A tryptophan on one of the target's helices, flanked by a leucine and an isoleucine, forms a greasy patch for a binder to lean on. The target is a DNA alkylation repair protein from Bacillota, possibly just one domain of it, and the binder is a 65-residue miniprotein. Every structure and every effect on binding here is computed by a predictive model, and none is measured.

The target sequence is MTCNEIISQLQAMSSEKHKANVIKLGIPEENSIGVSTTEIRALAKKIEKSQDLAYELWQSGYHEARLLAVLLFDKKKTTLEEVDTLMSDVVSWDLCDHLCKNLIVKMKDFDQLITLWITSQHTYKNGALLR

The starting binder is QSFPLKAFNFRQLQYLYRFLLREFEDYQKEYESGKNSDETLDKIKLLKKFADMAEEKIKEIEKQQ

That tryptophan is the target's W117. The binder's opening loop lies across it and target D84, its first helix runs past target W93 and K101, and its second covers target F110, I114 and I118. Each step alters the current lead, the best design so far, and is compared with it. Swaps always name binder residues.

We begin with F8Y/D26I. Loop residue F8 rests against target M87 and W117, while D26, in the first helix, has no steady partner. The ranking hardly moves, and the starting design remains the lead. Y8 keeps both contacts and adds target Y124, I26 grazes target K101, and binder L16 loses target I114. The gains and losses may simply cancel.

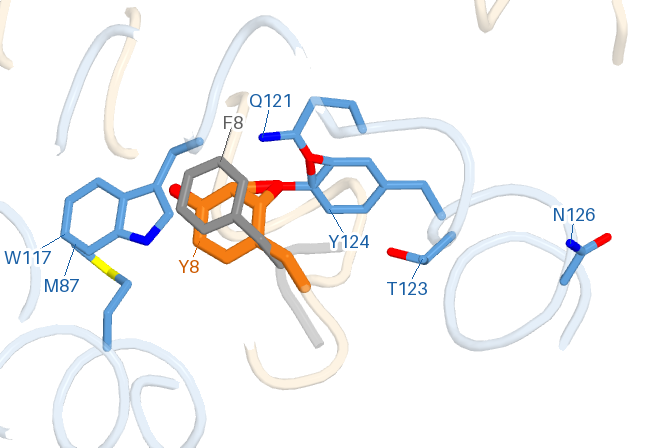
F8Y near target M87, W117 and Y124, with the old side chain gray, the new one orange and target residues blue. Each close-up shows one of several predicted models, with close polar atoms joined by dashes; the text counts only contacts that most of the models share.

Next comes K57Q/Q64H, both in the second helix. K57 lies against target Y124, and Q64 has no lasting contact. This pair ranks lower and is dropped. Q57 hydrogen-bonds to the backbone of target I118, and H64 to Y124, while binder Q1 leaves target L116. The contacts do not explain the decline, though new hydrogen bonds often only replace bonds to water.

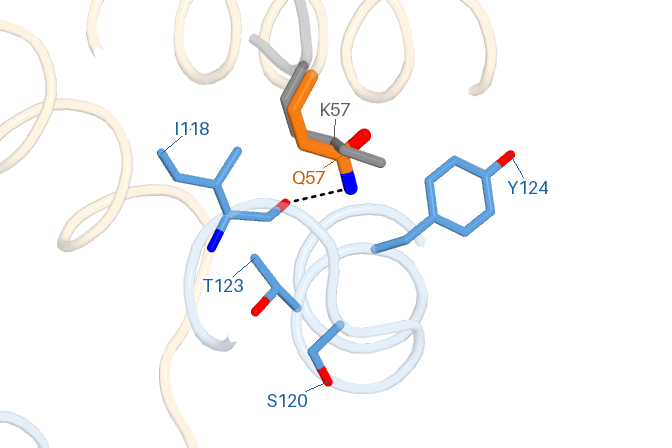
K57Q beside target I118, S120 and Y124.

In L5M/E23S, the loop's L5 starts out touching target L116 and W117, and the first helix's E23 forms a salt bridge with target K101. Predicted affinity holds level, so the lead stands. M5 keeps the leucine's partners and reaches target D84, while S23 loses the bridge. Flexible, nonpolar methionine seems a fair substitute, and the bridge appears dispensable, unless one change masks the other.

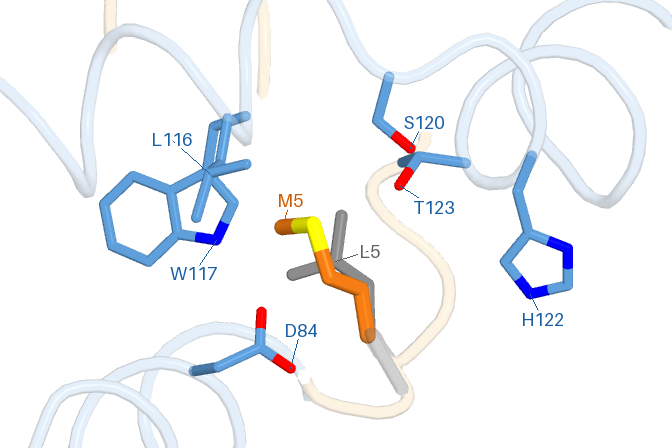
L5M with target D84, L116 and W117.

L46I alters a second-helix leucine that meets target F110 and D111. The score is essentially unchanged, and we keep leucine. Isoleucine, which branches closer to the backbone, retains only D111, suggesting that this particular contact with F110 counts for little.

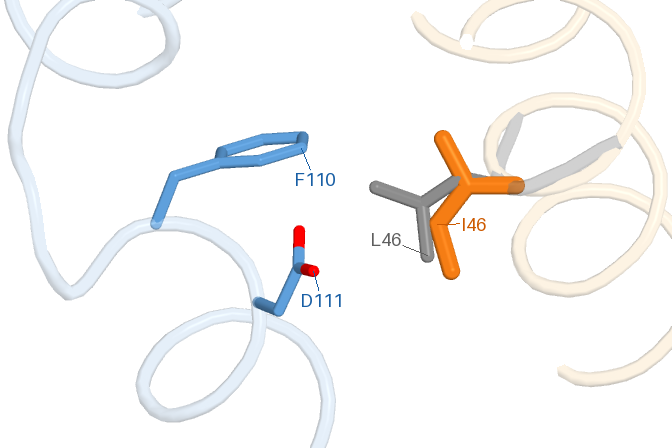
L46I next to target F110 and D111.

Now consider L5W/I61Q. L5 sits on target L116 and W117, and I61, late in the second helix, has no regular partner. The variant ranks far lower and is discarded. The model cannot place it reliably, so there are no new contacts to read. An indole may be too bulky at position 5, but losing the isoleucine could also matter.

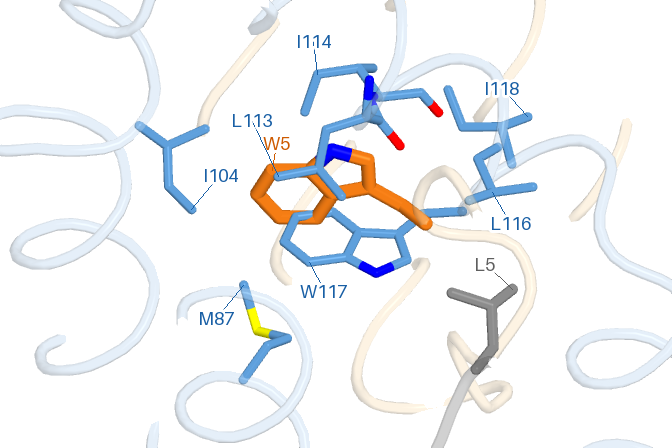
L5W overlaid on the lead's pose, near target L116 and W117.

F3R/F50M replaces two aromatic rings. In the loop, F3 touches target L80, E81, D84 and L116, and in the second helix, F50 covers target F110, D111 and I114. The result is about a tie, leaving the lead in place. R3 forms a salt bridge with E81 and gives up the rest, while M50 keeps D111 and I114. Charge pairing on this acidic stretch may make up for lost packing.

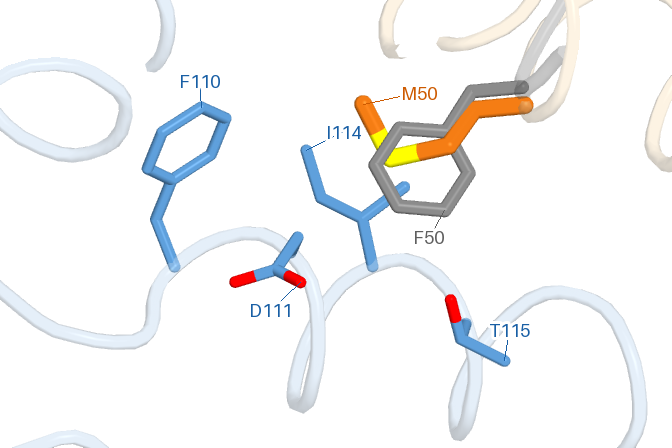
F50M facing target F110, D111 and I114.

The following step is L5Y/F19K. L5 again starts on target L116 and W117, while F19, in the first helix, spans target D97, C100, K101 and V105. The pair is predicted to destabilize the complex greatly, and it is rejected. No trustworthy binding arrangement emerges. Another ring at position 5 could be responsible, as could a positive charge on a partly nonpolar patch beside K101.

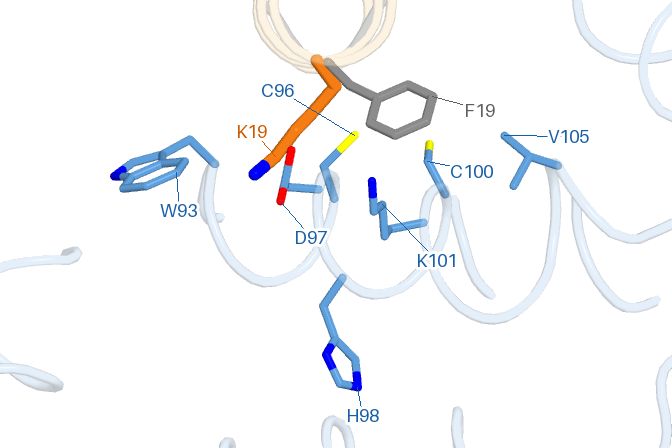
F19K overlaid on the lead's pose, among target D97, C100, K101 and V105.

Y15W changes a first-helix tyrosine that nestles against target V91, S92, W93 and C96. Predicted affinity rises, and this becomes the current lead. W15 keeps all those neighbors and also reaches target V90. As a lone swap it earns the credit, probably because the broader indole buries more of this largely nonpolar surface.

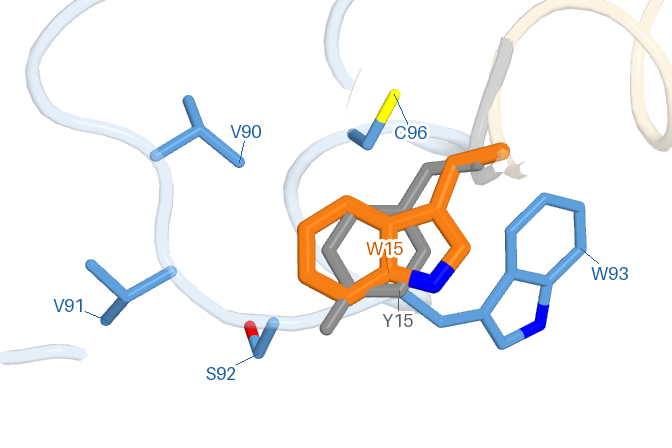
Y15W with target V90, V91, S92, W93 and C96.

On that background we try K57Q alone, where the lysine now only brushes target I118 and S120. It ranks level with the lead and is not retained. Q57 settles against target Y124, and binder W15 loses target V90. The charge at 57 seems unimportant, which hints that the earlier decline involved Q64H, although the background differs.

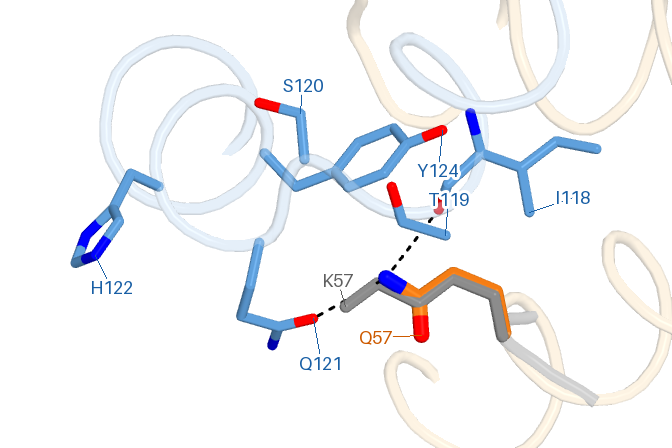
K57Q near target I118, S120 and Y124.

With K43F, the residue replaced is a second-helix lysine in faint contact with target V105. The score shows no real difference, so lysine stays. F43 lies against target V105 and F110, a sensible chemical match, but perhaps too near the rim of the interface to matter.

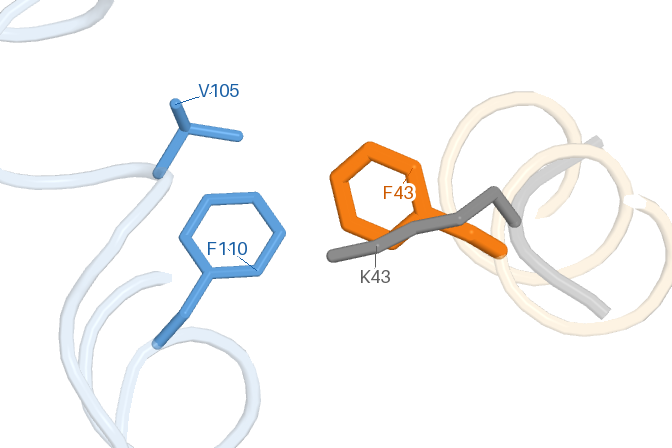
K43F alongside target V105 and F110.

Then we have F8L/Q64N. F8 contacts target M87 and W117, and Q64 remains free of the target. This design is superior by the score and takes over as the current lead, carrying both swaps along with W15. L8 keeps the same partners, N64 makes no steady contact, binder A7 gains W117, and binder A54 loses target I118. A smaller side chain may let the loop sit closer, but neither swap is tested alone.

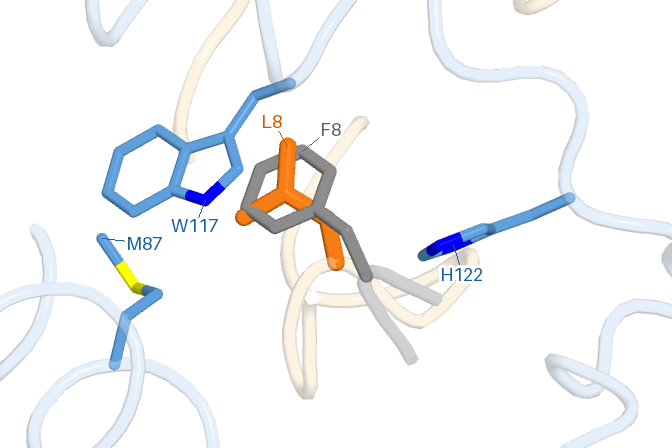
F8L against target M87 and W117.

R18S shortens a first-helix arginine that lies along target W93. Predicted affinity stays about the same, and the lead is unchanged. Serine has no steady contact there, while binder F10 picks up target Y124. Arginine can pair well with an indole, yet here it seems to add little.

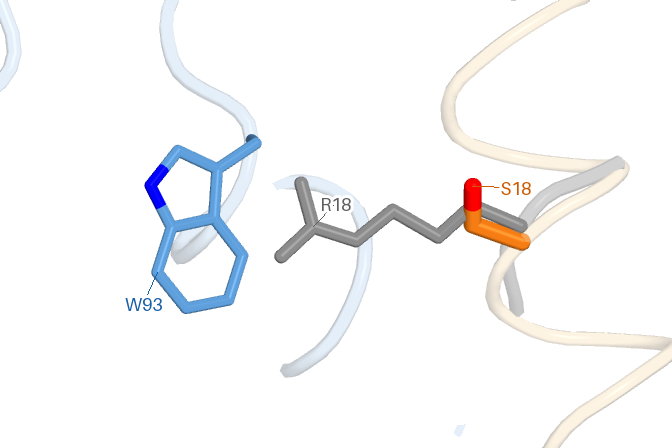
R18S beside target W93.

L5Q/N9V makes two changes in the loop. L5 now touches target L116, W117 and H122, and N9 has no consistent partner. The variant is inferior by the score and is set aside. Q5 hydrogen-bonds to the L116 backbone but leaves W117 and H122, and V9 meets target G127. Binder A7 also loses its backbone hydrogen bond to target D84. A polar residue on the greasy patch may unseat the loop, though the valine could contribute.

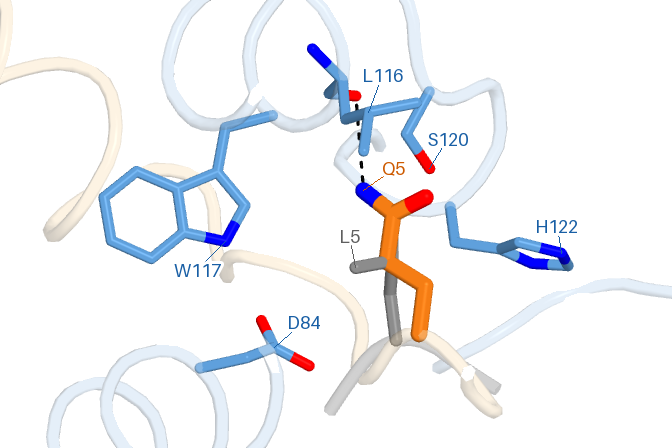
L5Q near target L116, W117 and H122.

In L8P/R22H, L8 begins against target M87 and W117, and the first helix's R22 has a salt bridge to target D97. The design ranks neither higher nor lower, so the lead holds. P8 keeps W117 and trades M87 for target T123, while H22 loses the bridge and skims target W93. Compact, nonpolar proline apparently suits the loop, and this bridge also looks optional.

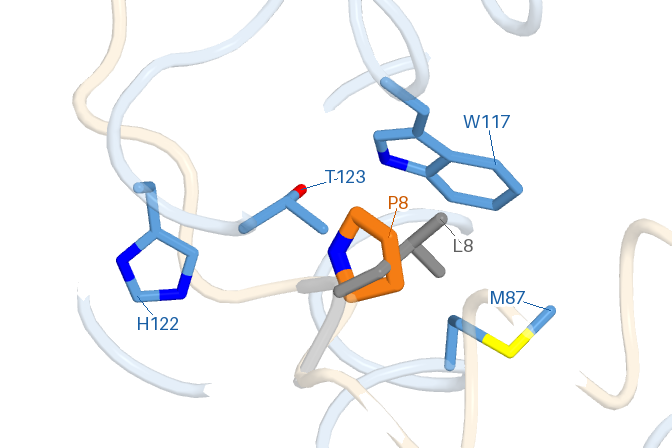
L8P with target M87, W117 and T123.

We turn to L8Y/L16Q. L8 leans on target M87 and W117, and L16, in the first helix, on target I114. Predicted affinity falls steeply, and the pair is abandoned. The model finds no convincing placement for the binder. Tyrosine at 8 is tolerated in an earlier background, so suspicion falls on the polar glutamine, which may disturb the interface or the binder's own core.

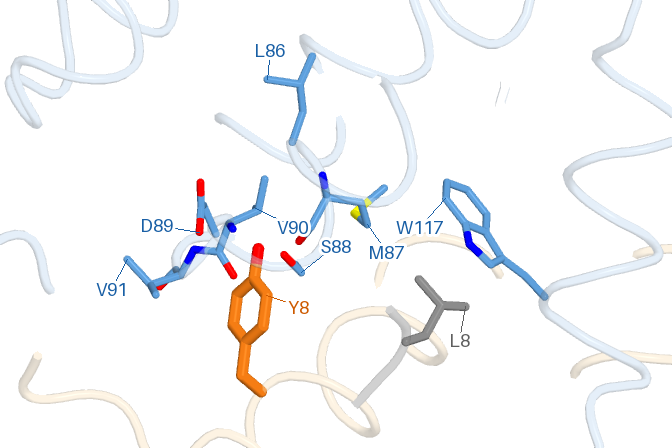
L8Y overlaid on the lead's pose, near target M87 and W117.

K6M/L46F involves the loop's K6, which hydrogen-bonds to target T85 and through its backbone to target D84, and L46, which meets target F110 and D111. The combination ranks lower and is not kept. M6 retains the backbone bond but trades T85 for packing against target S88, and binder A7 loses its bond to D84. F46 shifts from F110 to target I114. Weaker anchoring of the loop is a plausible cause, though the larger ring may share the blame.

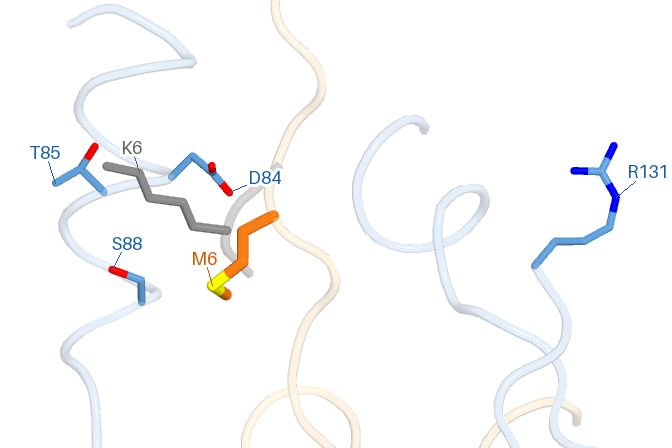
K6M next to target D84, T85 and S88.

The best design overall carries F8L/Y15W/Q64N. It ranks higher than the start, and its interface is predicted with confidence.

Its sequence is QSFPLKALNFRQLQWLYRFLLREFEDYQKEYESGKNSDETLDKIKLLKKFADMAEEKIKEIEKNQ

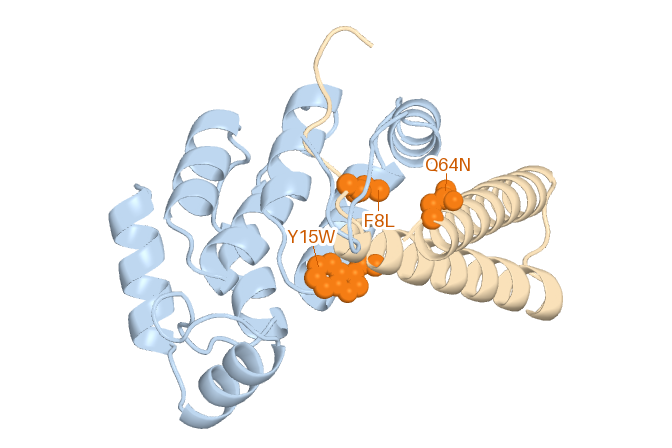
The final complex, with the target pale blue, the binder pale orange and the side chains that differ from the start as orange spheres.

So what does this target want? The predictions favor a large aromatic at binder position 15, with tryptophan covering target V90 through W93 and C96, the only gain traced to a single swap. Around target W117 they favor modest nonpolar side chains, leucine or methionine at 5 and leucine or proline at 8. The best design also anchors the backbone of binder K6 and A7 to target D84, and uses binder Q12 to hydrogen-bond to the backbone of target M87, S88 and V90. Nonpolar residues look safest at binder 16, 19 and 50, facing target I114, V105 and F110.

The predictions argue against big rings or glutamine at 5, glutamine at 16, lysine at 19 and loosening the hold on D84, though each warning comes from paired swaps. The salt bridges from binder 22 and 23, and the side chains at 18, 43 and 57, appear to matter much less than a snug nonpolar fit near the target's W93 and W117.